Shaping a nanobody against a bacterial phosphatase domain

A tryptophan, with its broad ring and its hydrogen-bonding NH, stands out on one helical stretch of our target, a bacterial tyrosine specific protein phosphatases domain-containing protein.

Target: MNGDKDLSLRWLIPEKIAASHLPSEEDLKEWKRLGINSIVNLLDGWHGKTVAKWERFYGFKVLHVEIEDMSVPTFDELLYIVRWIKSEIEAKRKIIVHCYAGIGRTGTILTAYLLLNGKSLNQALNMAKKIGSLPQSFSQLKMLESLEKMIIEGKVEL

Starting nanobody: QVQLVESGGGLVQPGGSLRLSCAASGSISRFNITGWYRQAPGEQRESVASMAGSGVTLYADSVKGRFTISRDNAKNTVALQMNSLKPEDTAVYYCHAILVRRGRVYNYWGQGTQVTVSS

The two are predicted to dock like this:
């Protein structure tokens, strides 16, 4: 295994989209070295604003959507985030999604991405579990169940 | 086990200055975010200033231009320089730090230092 990354950088889809916890300065330097270009920052509050400014200072393209811990975005925010991720990947950019721990909020966004790219909820949750980034709250799981139903009913698509 | 200890608080006249310092028992360069919060009696704790990385900062609108957060890795301290103090700045000021290690998020708070701005 060449260049096995530390466990804080966990690839959902190799060379395309990964999960992380709140970055340190060394994390941002390493992400640049690995050719990671784009960040979805889900942190709320002052810490979220400070880190987003910091990530932009390092030259990353940052989508910052504030989501309170254990909570969910609105459906409009969720769709915007997933469409943004798709656009970045189509432009051949590598993306990190992070919150504080890189588990609940991050896992919710990553699972939504997989749903909107054709996975069932069970398949998407299994993939998120493998990288240690599962939804952590009832509201997060409920939103994803609702999203899956909407996709099946043809009411939502990328 | 990380401890944060604030110092530098006190009584000052409006228009005066104070410098708060926060000493960390662990290496400050390992913190992902450091910052200062304050709490006036009967009010919620509010953010004053945050610092991430080697100089990226964010300030509350109420203190922009008057307060400056800084850190000194050699002295292992975070400081808050407070100029042009107003009675509204009266509060207990808390040092705060976040450390992320092995996927876990640790929040550290100091015990607080009183700042009183009174004519």
């Amino acid at each position: 295994m060449n260049g096995d990354k530390d466990l804080s950088l966990r690839w959902l889809i190799p060379e395309k989209i990964a999960a992380s916890h709140l970055p340190s300065e060394e994390d941002l330097k390493e992400w640049k070295r690995l050719g990671i270009n784009s960040i979805v920052n889900l942190l709320d509050g002052w810490h979220g604003k400070t880190v987003a400014k910091w990530e932009r200072f390092y030259g990353f393209k940052v989508l910052h959507v504030e989501i309170e811990d254990m909570s969910v975005p609105t459906f409009d925010e969720l769709l915007y985030i997933v469409r943004w991720i798709k656009s970045e990947i189509e432009a051949k950019r590598k993306i990190i999604v992070h919150c504080y721990a890189g588990i609940g909020r991050t896992g919710t966004i990553l699972t939504a991405y997989l749903l909107l790219n054709g996975k069932s909820l069970n398949q998407a949750l299994n993939m998120a579990k493998k990288i240690g980034s599962l939804p952590q709250s009832f509201s997060q799981l409920k939103m994803l169940e609702s999203l899956e139903k909407m996709i099946i009913e043809g009411k939502v698509e990328l | 086990q990380v401890q944060l200890v604030e110092s530098g608080g006190g009584l000052v006249q409006p228009g005066g200055s104070l410098r708060l310092s926060c000493a960390a028992s662990g290496s400050i360069s390992r913190f992902n975010i450091t910052g200062w919060y304050r709490q006036a009696p009967g009010e919620q704790r509010e953010s004053v200033a945050s610092m991430a990385g080697s100089g990226v900062t964010l300030y509350a609108d109420s203190v922009k231009g008057r307060f400056t957060i800084s850190r000194d890795n050699a002295k292992n301290t975070v400081a808050l320089q407070m100029n042009s103090l107003k009675p509204e700045d009266t509060a207990v000021y808390y040092c705060h730090a976040i450390l992320v290690r092995r996927g876990r998020v640790y929040n550290y708070w100091g015990q607080g230092t009183q700042v009183t701005v009174s004519s």

That tryptophan is the target's Trp46. Numbering runs sequentially along each chain, without an antibody scheme. Every structure and binding outcome here is computed, and nothing is measured. Each round mutates the baseline, the best design so far.

We begin with p.Tyr59Phe in the binder's CDR2, where the tyrosine's contacts are unknown because the starting design has no reliable pose. The predicted interaction benefits, and this becomes the baseline. Phe59 only grazes target Trp46, so contacts hardly explain why dropping a hydroxyl helps.

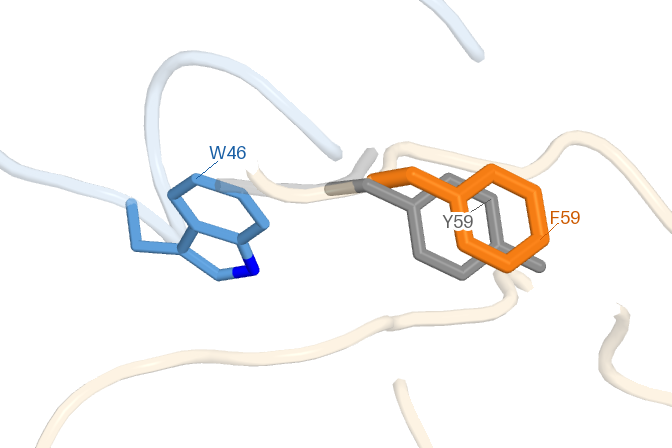
The p.Tyr59Phe site beside Trp46, with the old side chain gray, the new one orange and target residues blue. Throughout, dashed lines are the polar contacts of just the one model drawn; the text goes by what most predictions agree on, which may be fewer bonds.

Next door, binder Leu58 rests against target Trp46, Lys49 and Thr50. Introduce p.Leu58Tyr and what you get is a steep decline in predicted binding. No dependable pose remains, perhaps because the ring is too large for this spot.

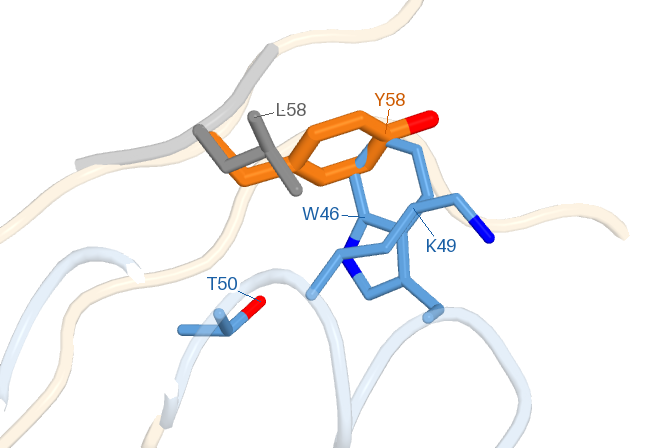
The p.Leu58Tyr variant laid onto the earlier pose, with target Trp46, Lys49 and Thr50.

The mutation p.Leu58Pro replaces the same leucine, with the same neighbors. The computed binding call is a large loss. The pose is again uncertain: proline may lack the reach and constrain the backbone.

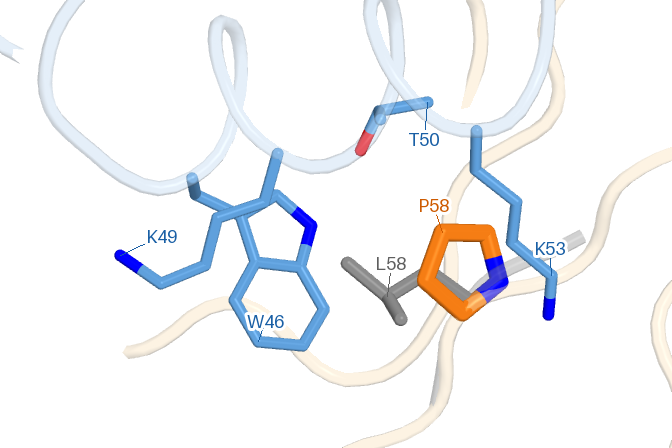
The p.Leu58Pro variant laid onto the earlier pose, with target Trp46, Lys49, Thr50 and Lys53.

In CDR3, p.Asn107Leu replaces an asparagine that brushes target His47. Next to the baseline, the variant is predicted to bind far worse. It finds no settled pose, hinting that the polar amide matters.

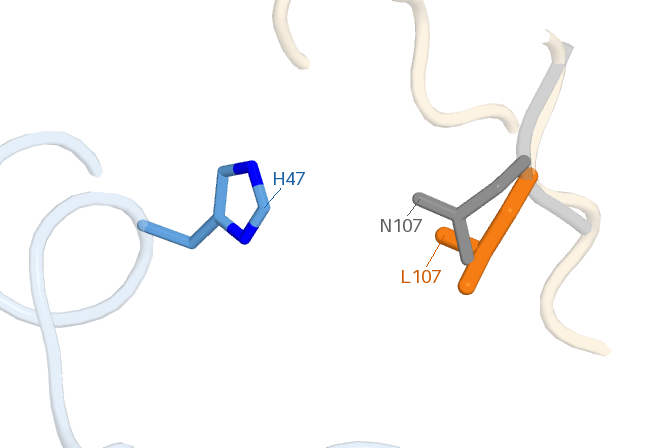
The p.Asn107Leu site near target His47.

Also in CDR3, Arg104 has no lasting target contact. With p.Arg104Gln, the binder likely ranks above the baseline, and the mutation stays. Gln104 makes no stable contact either, but binder His96 now hydrogen-bonds to target His47 and binder Arg102 meets target Asp4, so the benefit may be indirect.

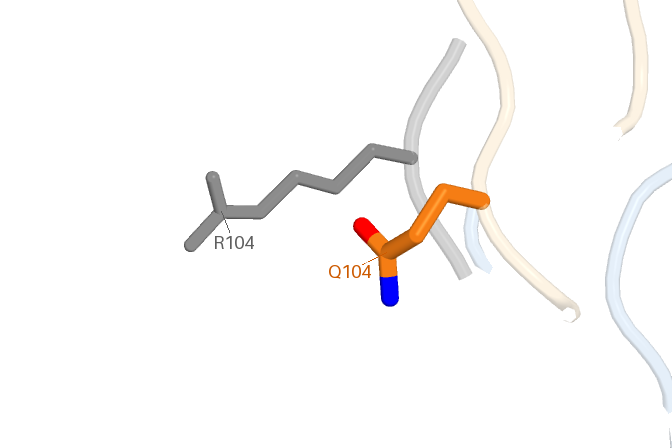
The p.Arg104Gln site, with no target residue close enough to draw.

This round pairs p.Asn32Glu in CDR1 with p.Tyr106Pro in CDR3. Asn32 lies against target Ser24, while Tyr106 has no consistent partner. Here is the call: predicted binding is sharply up, and both mutations carry forward. Glu32 keeps Ser24, adds target Trp54 and hydrogen-bonds to the backbone of target Glu25, while Pro106 skims target Tyr100. Binder Ile33 gains Thr50 and Trp54, and binder Val105 gains His21, though Arg102 leaves Asp4. Longer reach and a stiffer loop could both contribute.

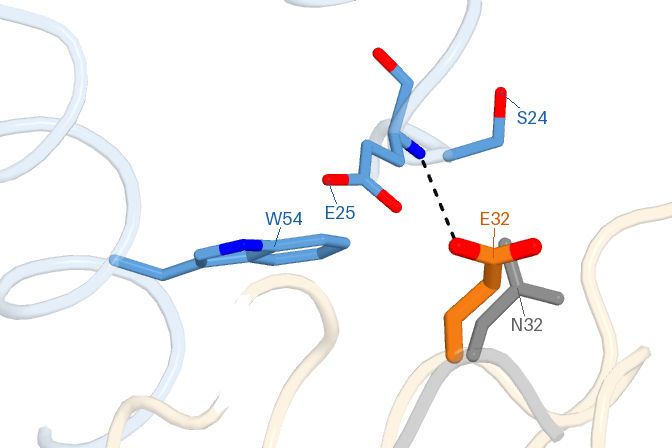
The p.Asn32Glu site with target Ser24, Glu25 and Trp54.

Another pair is p.Phe59Ile and p.Ile98Leu. Phe59 grazes target Trp46, and CDR3's Ile98 nestles against target Leu22, His47 and Tyr100. The modelled interaction suffers badly, and no trustworthy pose emerges. Isoleucine's branching may matter at 98, but either mutation could be responsible.

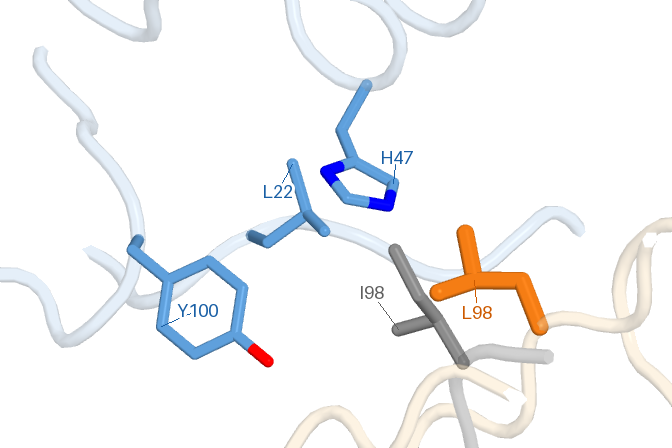
The p.Ile98Leu site with target Leu22, His47 and Tyr100.

Back in CDR2, Leu58 now leans on target Trp46 and Lys49. Introduce p.Leu58Gly and predicted binding falls a long way. Gly58 makes a backbone hydrogen bond to target Thr50, but binder Ser50 loses its bond to Trp46, amid other rearrangements. With tyrosine, proline and glycine all faring poorly, leucine's particular size and shape seem to count.

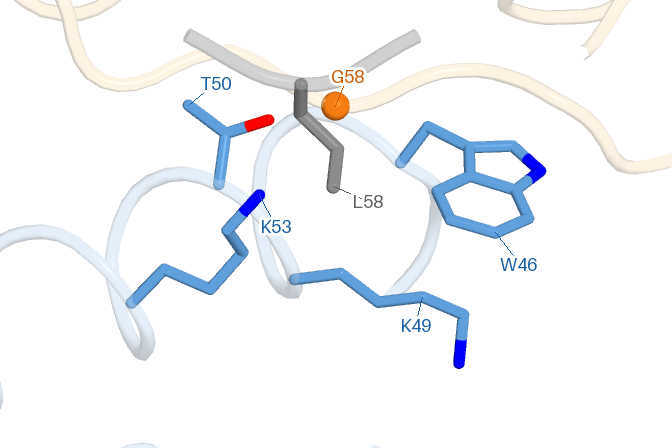
The p.Leu58Gly site with target Trp46, Lys49, Thr50 and Lys53.

The mutation p.Gly53Arg alters a CDR2 glycine whose backbone hydrogen-bonds to target Trp54. The predicted call is a heavy loss. Arg53 only brushes target Glu25, the Trp54 bond goes, and so does binder Ser50's bond to Trp46. Binder Glu32 also ends up near the like-charged Glu25. This close approach probably leaves little room for a side chain.

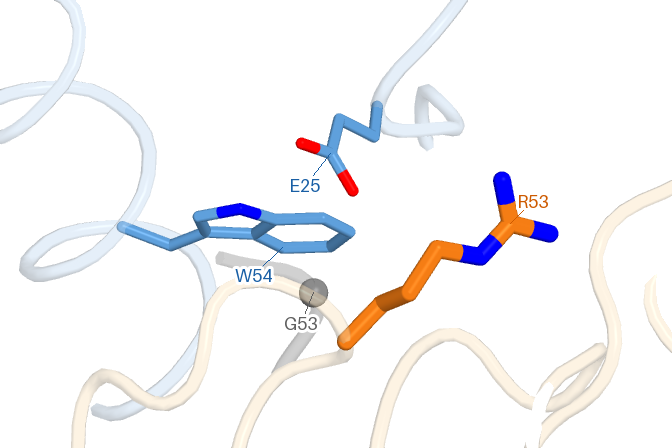
The p.Gly53Arg site with target Glu25 and Trp54.

In CDR3, p.Val100Leu lengthens a valine that sits against target Ser24. Compared with the baseline, the variant is expected to bind much worse. The pose becomes unreliable, suggesting that even one extra carbon is awkward beside this target loop.

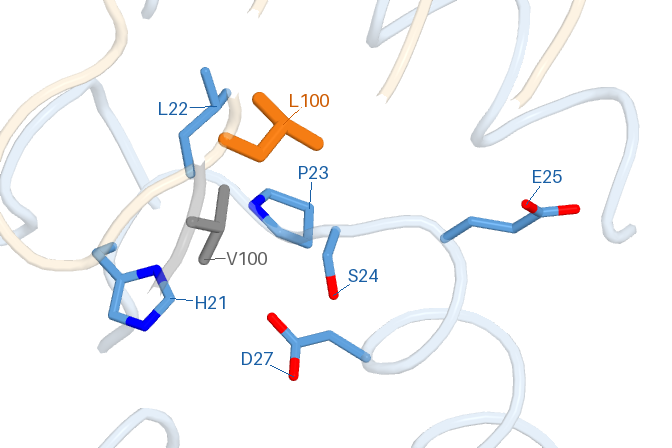
The p.Val100Leu site with target Leu22, Pro23, Ser24 and Glu25.

Now p.Glu32Asn, a reversion, comes with p.Ser54Gly in CDR2. Glu32 touches target Ser24 and Trp54 and bonds to Glu25's backbone; Ser54 hydrogen-bonds to target Glu25 and Tyr58 and touches Phe57. With both mutations, the binder likely ranks below the baseline. Asn32 keeps its packing and Gly54 grazes Phe57, but the hydrogen bonds at both positions vanish. That plausibly explains the drop, without singling out either mutation.

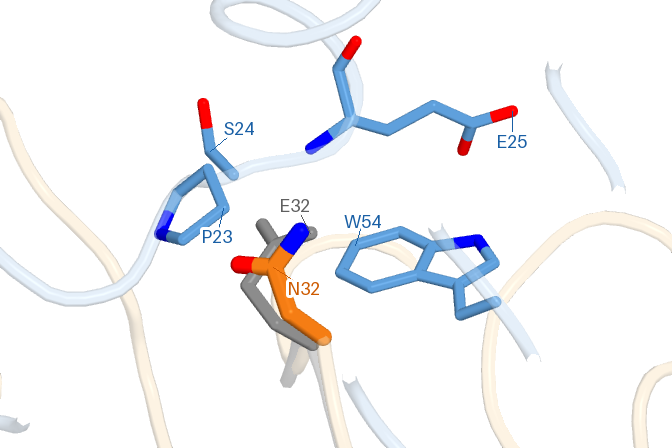
The p.Glu32Asn site with target Pro23, Ser24, Glu25 and Trp54.

The mutation p.Ala52Arg enlarges a CDR2 alanine tucked against target Trp54. The call from the prediction: binding is down. Arg52 contacts target Glu25 and Trp54, and the pose shifts. Binder Tyr37 gains hydrogen bonds to Thr50 and Trp46's backbone, while binder Glu32, Ile33 and Ser47 each lose packing. The long side chain apparently forces a less favorable seating.

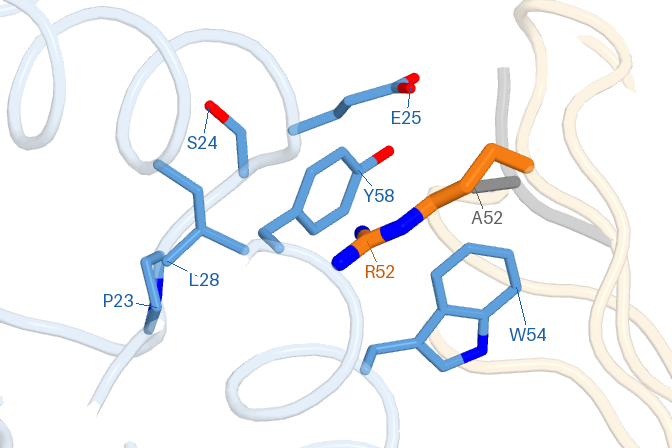
The p.Ala52Arg site, with the old binder laid onto the new pose, near target Glu25, Trp54 and Tyr58.

CDR2's Ser50 hydrogen-bonds to target Trp46 and Thr50. Under p.Ser50Tyr, the predicted interaction suffers greatly. Tyr50 presses against Trp46, His47 and Thr50 but makes neither bond, so bulk seems a poor substitute for a well-placed hydroxyl.

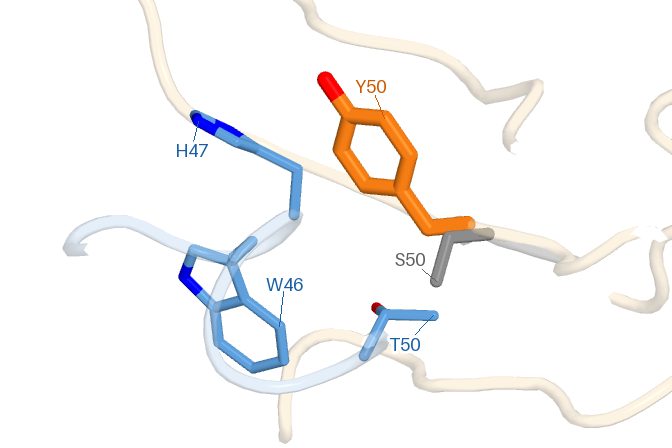
The p.Ser50Tyr site with target Trp46, His47 and Thr50.

In CDR3, Gly103 lightly touches target His21. Introduce p.Gly103Leu and you get essentially no shift in predicted binding, so the baseline stands. Leu103 just reaches target Asp6, suggesting an edge position with room to spare.

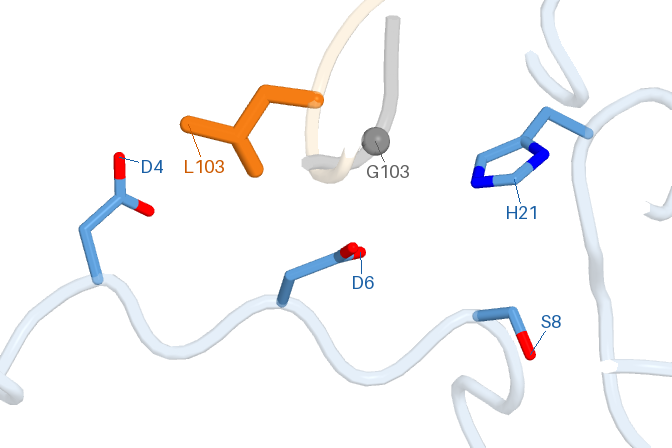
The p.Gly103Leu site with target Asp4, Asp6, Ser8 and His21.

The mutation p.Gly55Arg changes a CDR2 glycine with no regular target contact. The computed binding call is a gain, making this the baseline. Arg55 lies against target Phe57, although binder Ile33 loses Thr50. Arginine's long chain and flat, charged tip suit aromatic rings, which may explain the gain.

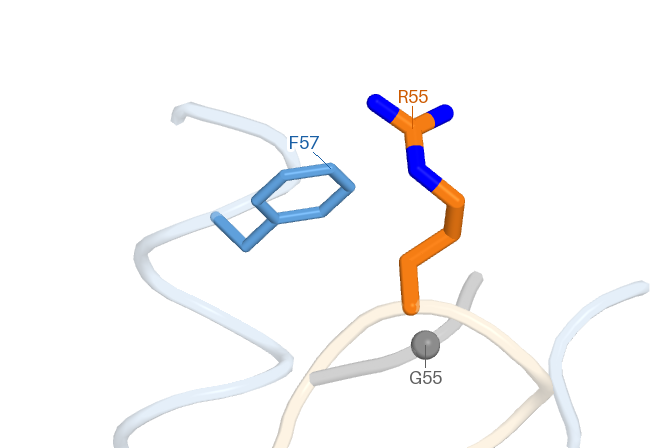
The p.Gly55Arg site with target Phe57.

The best design overall carries p.Asn32Glu, p.Gly55Arg, p.Tyr59Phe, p.Arg104Gln and p.Tyr106Pro. It has a confidently modelled interface and is predicted to bind far better than the start.

Final nanobody: QVQLVESGGGLVQPGGSLRLSCAASGSISRFEITGWYRQAPGEQRESVASMAGSRVTLFADSVKGRFTISRDNAKNTVALQMNSLKPEDTAVYYCHAILVRRGQVPNYWGQGTQVTVSS

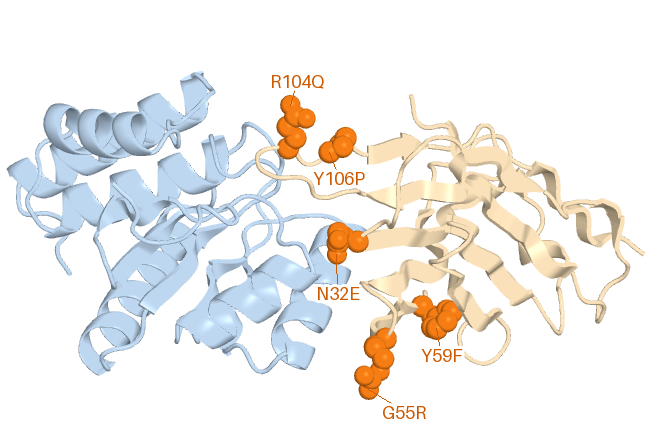
The final complex, target pale blue and binder pale orange, with side chains that differ from the start as orange spheres.

So what does this target want? The predictions favor closely fitted side chains around its aromatic residues. Target Trp46 takes binder Leu58, a hydrogen bond from little Ser50, and the framework's Tyr37 and Ser47. Target Trp54 is covered by binder Ile33, Ala52 and Val56, with Gly53 best left bare and Arg55 reaching the nearby Phe57. Along the target's loops, the models favor branched hydrophobic residues at binder positions 98, 100 and 105, with hydrogen bonds from Glu32 to Glu25's backbone and from Asn107 to Tyr100.

The predictions argue against added bulk at binder positions 50, 52, 53 and 100, replacing Leu58, and making 107 hydrophobic. They leave more freedom where the original residue has little contact, as at 55, 103 and 104.